The target is a prokaryotic-type class I peptide chain release factor domain-containing protein from Lentisphaerota, and the sequence used here may be only one domain of it. Proteins of this class help release the finished chain from the ribosome.

Target sequence: MDSANANTHRDQWLSMSDDELFRLCRCDTRRGVGPGGQKRNKTESAVQLTHHLTGVSAMDDSSRSQHLNRQHALRKLRMEIALAIRLETTPTPTTEATAAEHAPSVNNALFALWAAHALDALHAADYRIADAAAALGMSTGRFNKELAKSPALWQKINQERTKRNLPPLRQ

The binder is an 84-residue minibinder.

Starting binder sequence: SREAKLDFFSELFDKFYELLKELGISAEEARRILADIYPNAIDKDEDEIITVDLTLDSGKEATLEFTFNDPIDDIIDKLKKIFQ

Predicted starting complex, target first:
């Protein structure tokens, strides 16, 4: 079997600049016109991004600025990619991400890269937190603090723990 | 350059998306084909021949060959013939 799995490039996509990642996306802007001609529910600046290679998408309409909504949509897209794609092994943190003892800030574009590696470690540990933390070289307490920085990440982890009959993480 | 390659892929993806609408190819099959092309191409030099073996959902097998210097429309024409 000589097929390449594009998902093995997850970390490349999560480490790209916004401009680079955007080039791999289809961008849709939407305006709604209700039946009968006009008005209602228009968001002329809404941005939806679809990552071509994975089909993962994200949308933002939080501002009147399409440019700002694109930036926000890209941040959401990085997290959606991180949440959706598991790689079997990531035995060492990457040197390009801040994978040492601390996660990047949640507003940093590289937070999703860290989250992807954290989820890989969790998946390999069957979502047992202490085992995943040990695989990453972190104390359990530190790992919990970093995971709690992102509600989306925290929710994903608890969904997966529920599937495994594990108690939810508590803040 | 990396930027030039990403611009190439941006144009290729947009035009392939138009082709899928013309031929009725599913978005899922189109994504799998792009997912085969990208890994075989991203690390190649500009004049290096890129060879991608494709298996369509119909079971048809084909080989796509191109370089980054090929016009995108020629690559799209090759893909169109593969889906005939």
């Amino acid at each position: 079997m000589d097929s390449a799995n594009a998902n093995t490039h997850r970390d490349q996509w999560l480490s790209m600049s916004d401009d680079e990642l955007f080039r791999l996306c289809r961008c849709d802007t939407r305006r709604g016109v209700g039946p009968g001609g006009q008005k209602r529910n228009k968001t002329e600046s809404a941005v939806q991004l679809t990552h071509h290679l994975t089909g993962v998408s994200a949308m933002d309409d939080s501002s009147r600025s399409q440019h700002l909504n694109r930036q926000h949509a890209l941040r959401k897209l990085r997290m959606e990619i991180a949440l959706a794609i598991r790689l079997e092994t990531t035995p060492t943190p990457t040197t390009e991400a801040t994978a040492a003892e601390h996660a990047p800030s949640v507003n940093n574009a590289l937070f999703a890269l860290w989250a992807a590696h954290a989820l890989d470690a969790l998946h390999a540990a069957d979502y047992r937190i202490a085992d995943a933390a040990a695989a990453l070289g972190m104390s359990t307490g530190r790992f919990n603090k970093e995971l709690a920085k992102s509600p989306a990440l925290w929710q994903k982890i608890n969904q997966e723990r529920t599937k495994r009959n594990l108690p939810p993480l508590r803040q | 350059s990396r930027e030039a390659k990403l611009d190439f892929f941006s144009e290729l993806f947009d035009k392939f998306y138009e082709l899928l609408k013309e031929l009725g190819i599913s978005a899922e099959e189109a994504r799998r084909i792009l997912a085969d092309i990208y890994p075989n191409a991203i690390d190649k030099d500009e004049d290096e021949i890129i060879t991608v073996d494709l298996t369509l959902d119909s079971g048809k097998e084909a080989t796509l060959e191109f370089t980054f210097n090929d016009p995108i429309d020629d690559i799209i024409d090759k893909l169109k013939k593969i889906f005939q």

The site on the target combines helix residues (A6, H9, Q12, W13, E20, R23, L24), strand residues (R26, G55) and loop residues (S3, M16, H52, L53, T54). It therefore mixes greasy patches with charged ones, including arginines at R23 and R26. The starting binder meets it with two helices. On helix 1, binder E3 and D7 form salt bridges with target R23, R2 pairs with E20, and L6, S10, F13 and Y17 lie along the surface. On helix 2, binder R31, Y38 and P39 make the contacts.

No structure or outcome on this page is measured: both are computed, and the effect of each mutation is inferred from how a structure prediction model scores the interface. Each mutant is compared with the baseline, the best design so far.

## Mutant 1: Y38→V

The mutation is Y38→V, on binder helix 2. Predicted binding is greatly reduced, and the baseline stays as it is.

In the baseline, binder Y38 lies against target H9, L24 and L53 and H-bonds to Q12. With V38, the model no longer places the binder with confidence, so there are no new contacts to read. A likely reason is that valine is smaller than tyrosine and has no polar group to replace the H-bond to Q12.

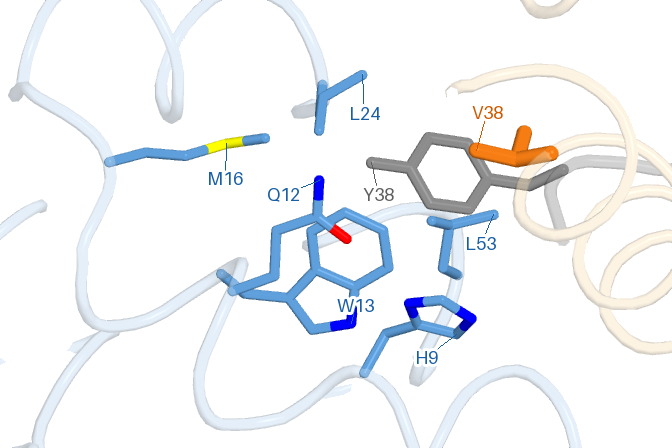
Y38→V on the binder, with the old side chain in gray, the new one in orange and target residues H9, Q12, W13, M16, L24 and L53 in blue. Here and below, any dashes link polar atoms that lie close in one sampled model; the description keeps to bonds found in a majority of the models.

## Mutant 2: E3→D/Y17→E

The mutations are E3→D and Y17→E, both on binder helix 1. Predicted binding is improved, and this mutant becomes the baseline.

D3 keeps the salt bridge that E3 makes with target R23. At position 17, the tyrosine rests against target R26, while the new glutamate forms a salt bridge with it. Opposite charges suit each other here, which may contribute to the gain. The mutations are made together, so the share of each is unknown.

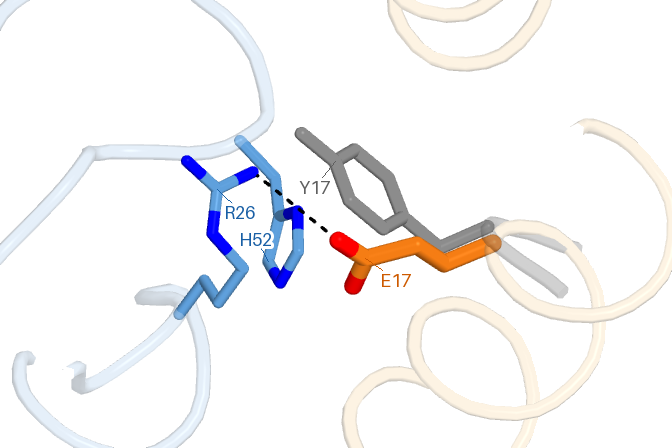
Y17→E on the binder, shown with target residues R26 and H52.

## Mutant 3: F13→D/A35→M

The mutations are F13→D on binder helix 1 and A35→M on helix 2. The predicted effect is strongly negative, and the baseline is kept.

Binder F13 now sits against target L24, H52 and L53, while the small A35 only just reaches A6 and L53. The mutant has no reliable predicted placement, so its contacts cannot be compared. Aspartate is a poor chemical match for the greasy part of the surface under F13, which may be one cause. The larger side chain at position 35 may be another, and this pair cannot separate them.

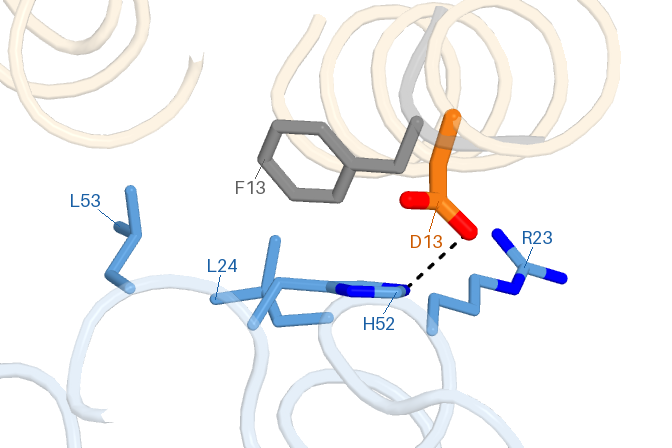
F13→D on the binder, shown with target residues R23, L24, H52 and L53.

## Mutant 4: F13→H/E17→L

The mutations are F13→H and E17→L, both on binder helix 1. By the score, this mutant is far inferior to the baseline, which does not change.

H13 still touches target H52 and L53 but loses L24. L17 rests against H52, and the salt bridge between E17 and target R26 is gone. Nearby, binder L6 loses M16, and R31 exchanges L53 and T54 for H52. Uncharged leucine cannot pair with R26, which probably costs something, though the role of F13→H is not isolated.

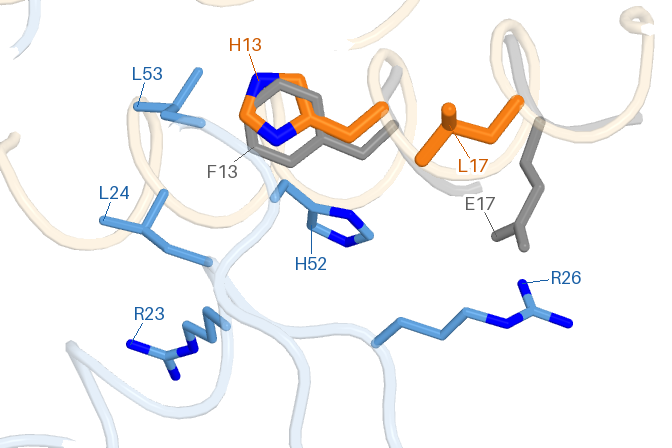
F13→H and E17→L on the binder, shown with target residues R23, L24, R26, H52 and L53.

## Mutant 5: Y38→M

The mutation is Y38→M, on binder helix 2. Predicted affinity is much lower, and the baseline stands.

In this baseline, binder Y38 reaches target H9, W13, L24 and L53. M38 leaves the model without a dependable binding arrangement. Methionine is greasy and fairly long but not aromatic, so the result suggests that bulk alone does not replace the tyrosine ring. The same reading fits the valine mutant.

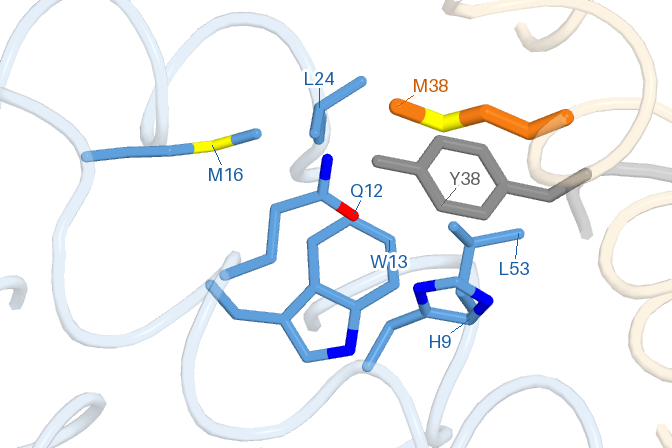
Y38→M on the binder, shown with target residues H9, Q12, W13, M16, L24 and L53.

## Mutant 6: E17→N/R31→N

The mutations are E17→N on binder helix 1 and R31→N on helix 2. Predicted binding is reduced, plainly but not drastically, and the baseline is retained.

N17 gives up the salt bridge with target R26 and H-bonds to H52 instead. R31 lies against target L53 and T54, whereas N31 has only marginal contact with H52, L53, T54 and G55. Binder F13 also loses L24. Asparagine is neutral, and shorter than arginine, which plausibly weakens both places. The mutant does not show which matters more.

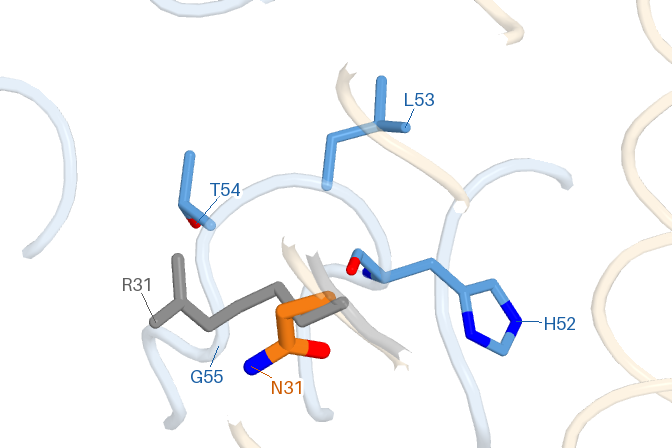
R31→N on the binder, shown with target residues H52, L53, T54 and G55.

## Mutant 7: F13→Y/R31→K

The mutations are F13→Y on binder helix 1 and R31→K on helix 2. Predicted binding is far weaker than the baseline's, so the baseline is unchanged.

Both replacements are conservative: one keeps an aromatic ring, the other a positive charge. Even so, Y13 touches target L24 and H52 but not L53, and K31 keeps T54 but not L53. Elsewhere, binder L6 loses M16 and I42 loses H9. The added hydroxyl at position 13 may sit poorly near greasy L53, but the effects of the pair cannot be divided.

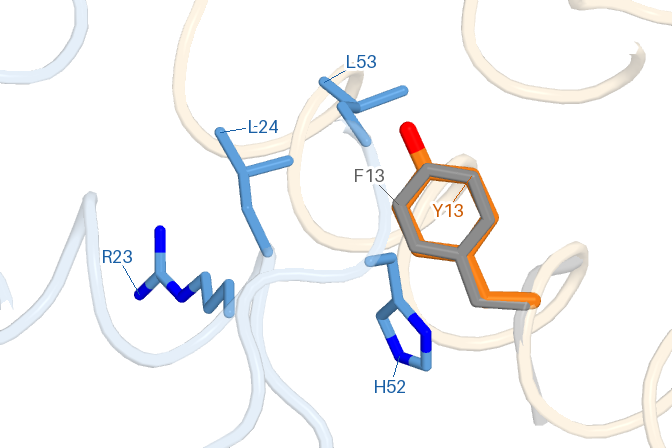
F13→Y on the binder, shown with target residues R23, L24, H52 and L53.

## Mutant 8: F13→M/D43→E

The mutations are F13→M on binder helix 1 and D43→E in a loop. The mutant is far inferior by the score, and the baseline remains.

The contacts do not explain this. M13 still lies against target L24, H52 and L53, as F13 does. D43 sits at the margin of target H9, and E43 is just as marginal, near H9 and Q12. Both acidic residues carry the same charge. The result is a reminder that a similar list of contacts does not guarantee a similar prediction.

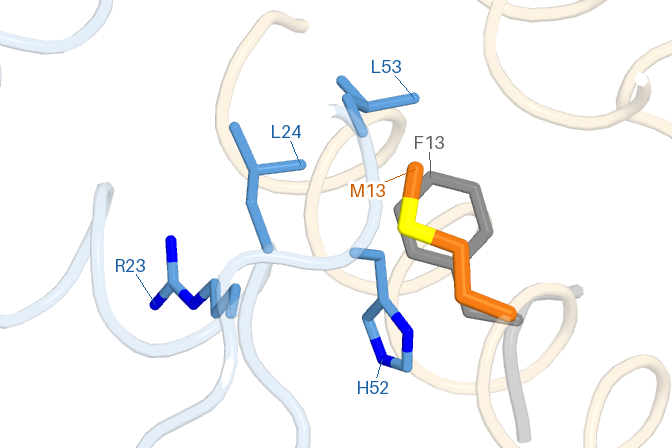
F13→M on the binder, made together with D43→E, shown with target residues R23, L24, H52 and L53.

## Mutant 9: F13→M

The mutation is F13→M alone, on binder helix 1. Predicted affinity is lower than the baseline's, a clear drop but a smaller one than with D43→E added. The baseline holds.

M13 stays against target H52 and L53 and loses L24. Methionine is greasy but lacks an aromatic ring, which may be why it is a weaker substitute. This mutant isolates position 13: phenylalanine is preferred to methionine there.

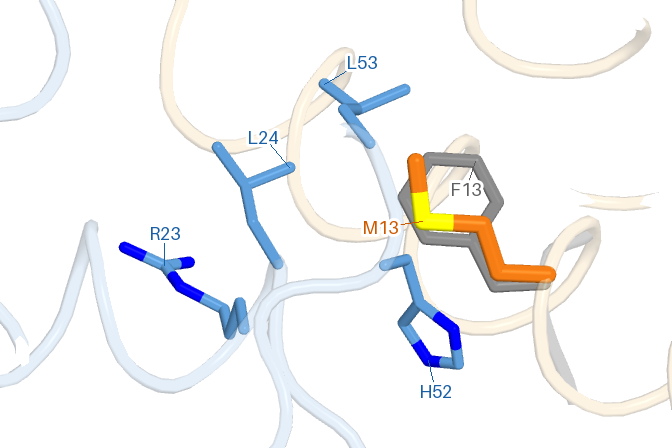
F13→M on the binder as a single mutation, shown with target residues R23, L24, H52 and L53.

## Mutant 10: L34→K

The mutation is L34→K, on binder helix 2. Predicted binding is improved, and the mutant is the new baseline.

L34 has only slight contact with target H52 and L53. K34 lies against H52 and H-bonds to it. Binder R31 now H-bonds to the backbone of L53 and touches G55, while F13 loses L24. A long side chain with a polar end probably uses this place beside H52 better than leucine does. The gain despite the lost L24 contact also suggests that F13 does not depend on that contact alone.

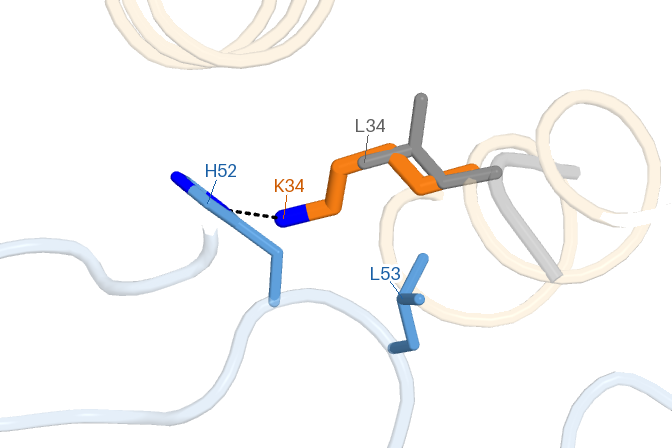
L34→K on the binder, shown with target residues H52 and L53.

## Mutant 11: P39→E

The mutation is P39→E, on binder helix 2. Predicted binding is essentially unchanged, and the baseline is not replaced.

P39 rests against target A6. E39 gives that up and H-bonds to target H9. Binder R2 also regains contact with M16 and a salt bridge with E20. These new polar contacts may offset the lost one, leaving no clear preference between proline and glutamate.

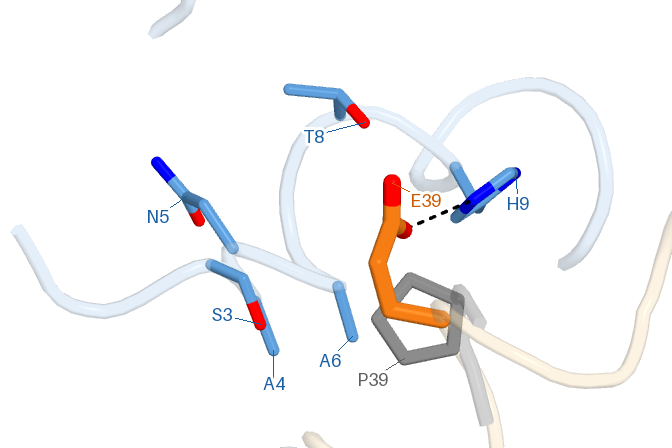
P39→E on the binder, shown with target residues S3, A4, N5, A6, T8 and H9.

## Mutant 12: A35→M

The mutation is A35→M alone, on binder helix 2. The predicted effect is strongly negative, and the baseline does not move.

A35 has light contact with target A6 and L53. With M35, the predicted complex loses its confident placement. Methionine is much larger than alanine, so crowding is a reasonable inference. This also informs the earlier F13→D/A35→M mutant: A35→M is damaging by itself, so that pair gives no clean verdict on F13→D.

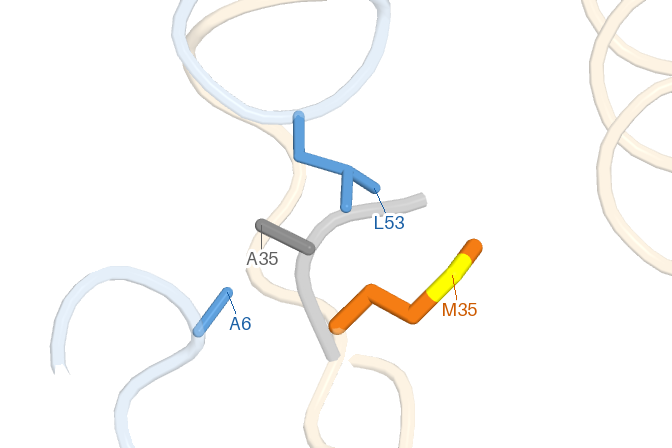
A35→M on the binder, with the variant laid onto the earlier design's pose, shown with target residues A6 and L53.

## Mutant 13: L6→R

The mutation is L6→R, on binder helix 1. Predicted affinity is much lower, and the baseline is kept.

L6 lies against target M16, E20, R23 and L24. R6 yields no trustworthy pose. Arginine could in principle pair with E20, but it also brings positive charge towards R23 and replaces a greasy side chain beside M16 and L24. That mismatch may outweigh any benefit.

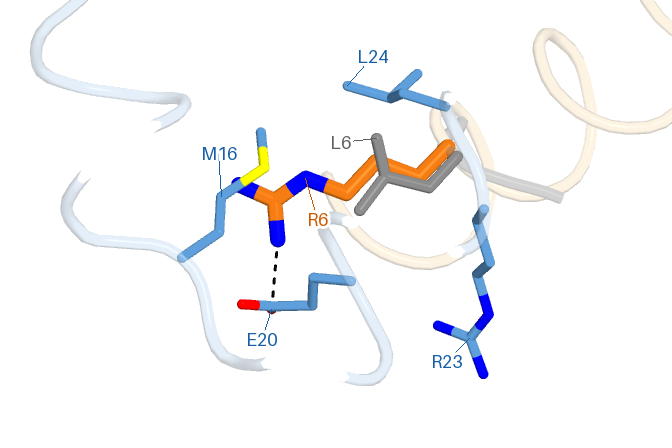
L6→R on the binder, shown with target residues M16, E20, R23 and L24.

## Mutant 14: L6→F/F13→E

The mutations are L6→F and F13→E, both on binder helix 1. Predicted binding is severely reduced, so the baseline continues.

L6 contacts target M16, E20, R23 and L24, and F13 contacts H52 and L53. Neither new side chain has a position that can be trusted. Charged E13 is a doubtful partner for greasy L53, while F6 stays greasy but is larger than leucine. The pair leaves open which change does the harm.

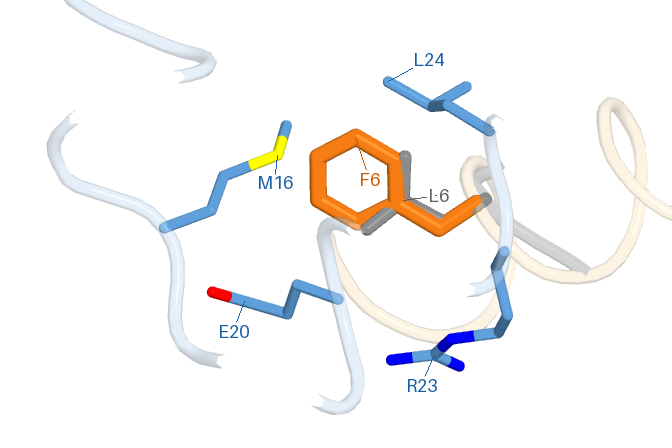
L6→F on the binder, with the variant laid onto the earlier design's pose, shown with target residues M16, E20, R23 and L24.

## Mutant 15: A35→Y

The mutation is A35→Y, on binder helix 2. This mutant is far inferior by the score, and the baseline survives.

Y35 appears well connected: it lies against target N5, A6 and N7, H-bonds to N5 and N7, and also H-bonds to the backbone of N7. Binder R31 loses G55. These added contacts do not rescue the prediction. As with methionine, the larger side chain may demand space that the baseline arrangement does not have.

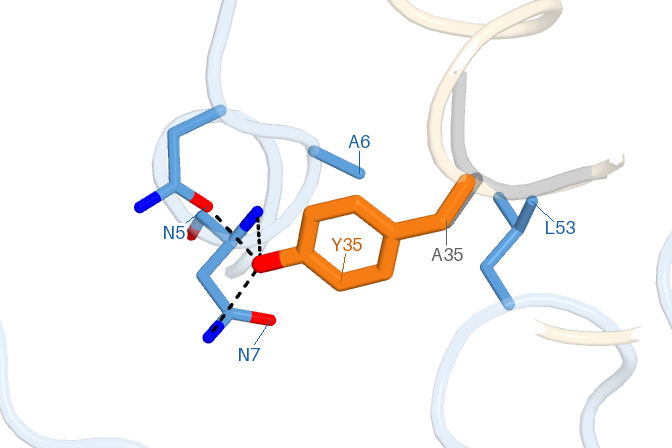
A35→Y on the binder, shown with target residues N5, A6, N7 and L53.

## Mutant 16: R31→V/Y38→K

The mutations are R31→V and Y38→K, both on binder helix 2. The predicted effect is strongly negative, and the baseline stays in place.

R31 H-bonds to the backbone of target L53 and touches L53, T54 and G55. Y38 lies against H9, W13, L24 and L53 and H-bonds to Q12. The mutant has no confident arrangement to compare. Lysine lacks tyrosine's aromatic ring, which fits the losses seen with valine and methionine at position 38. The contribution of R31→V remains unresolved.

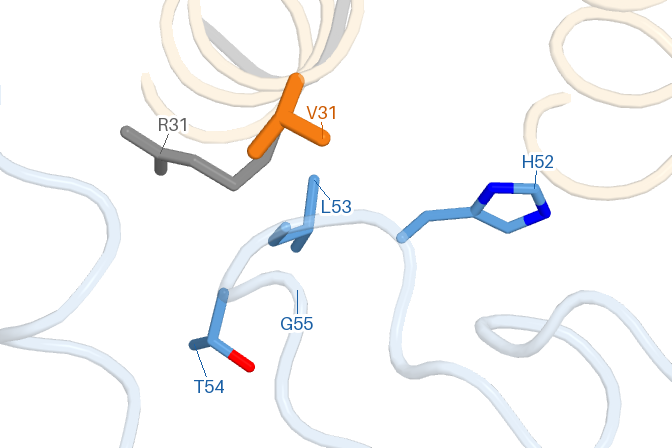
R31→V on the binder, with the variant laid onto the earlier design's pose, shown with target residues H52, L53, T54 and G55.

## Final design

The best design is the baseline carrying E3→D, Y17→E and L34→K. Its predicted binding is far better than that of the starting design.

Final binder sequence: SRDAKLDFFSELFDKFEELLKELGISAEEARRIKADIYPNAIDKDEDEIITVDLTLDSGKEATLEFTFNDPIDDIIDKLKKIFQ

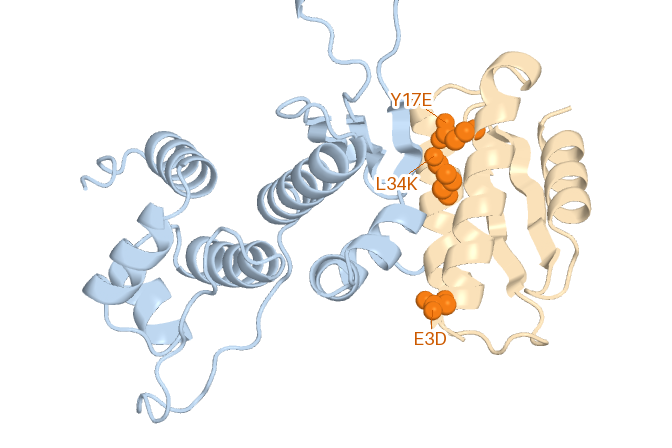
The whole final complex, with the target in pale blue, the binder in pale orange and the side chains that differ from the start as orange spheres.

## What this target wants from a binder

The predictions favor an aromatic tyrosine at binder position 38, over target H9, W13, L24 and L53 and within H-bonding reach of Q12. Every replacement tried there is far worse, although lysine is tested only alongside R31→V. Position 13 favors phenylalanine near H52 and L53. Methionine alone is worse, and the other replacements are tested only in pairs.

Leucine suits position 6, beside M16 and L24. Arginine is strongly disfavored there, while phenylalanine is not tested alone. Position 35 favors small alanine: both larger side chains are far worse, even when tyrosine gains contacts.

Acidic side chains suit the arginines: D3 and D7 face R23, and E17 faces R26. The evidence for positions 3 and 17 comes from combined mutations, and D7 is never varied. Lysine at position 34 is favored beside H52. Arginine at 31 fits the L53–G55 stretch, but its replacements are never isolated. Position 39 appears tolerant, with proline and glutamate scoring alike.

The things to avoid are bulk at 35, loss of the aromatic ring at 38 and positive charge at 6. Extra contacts alone are not a reliable sign of stronger predicted binding.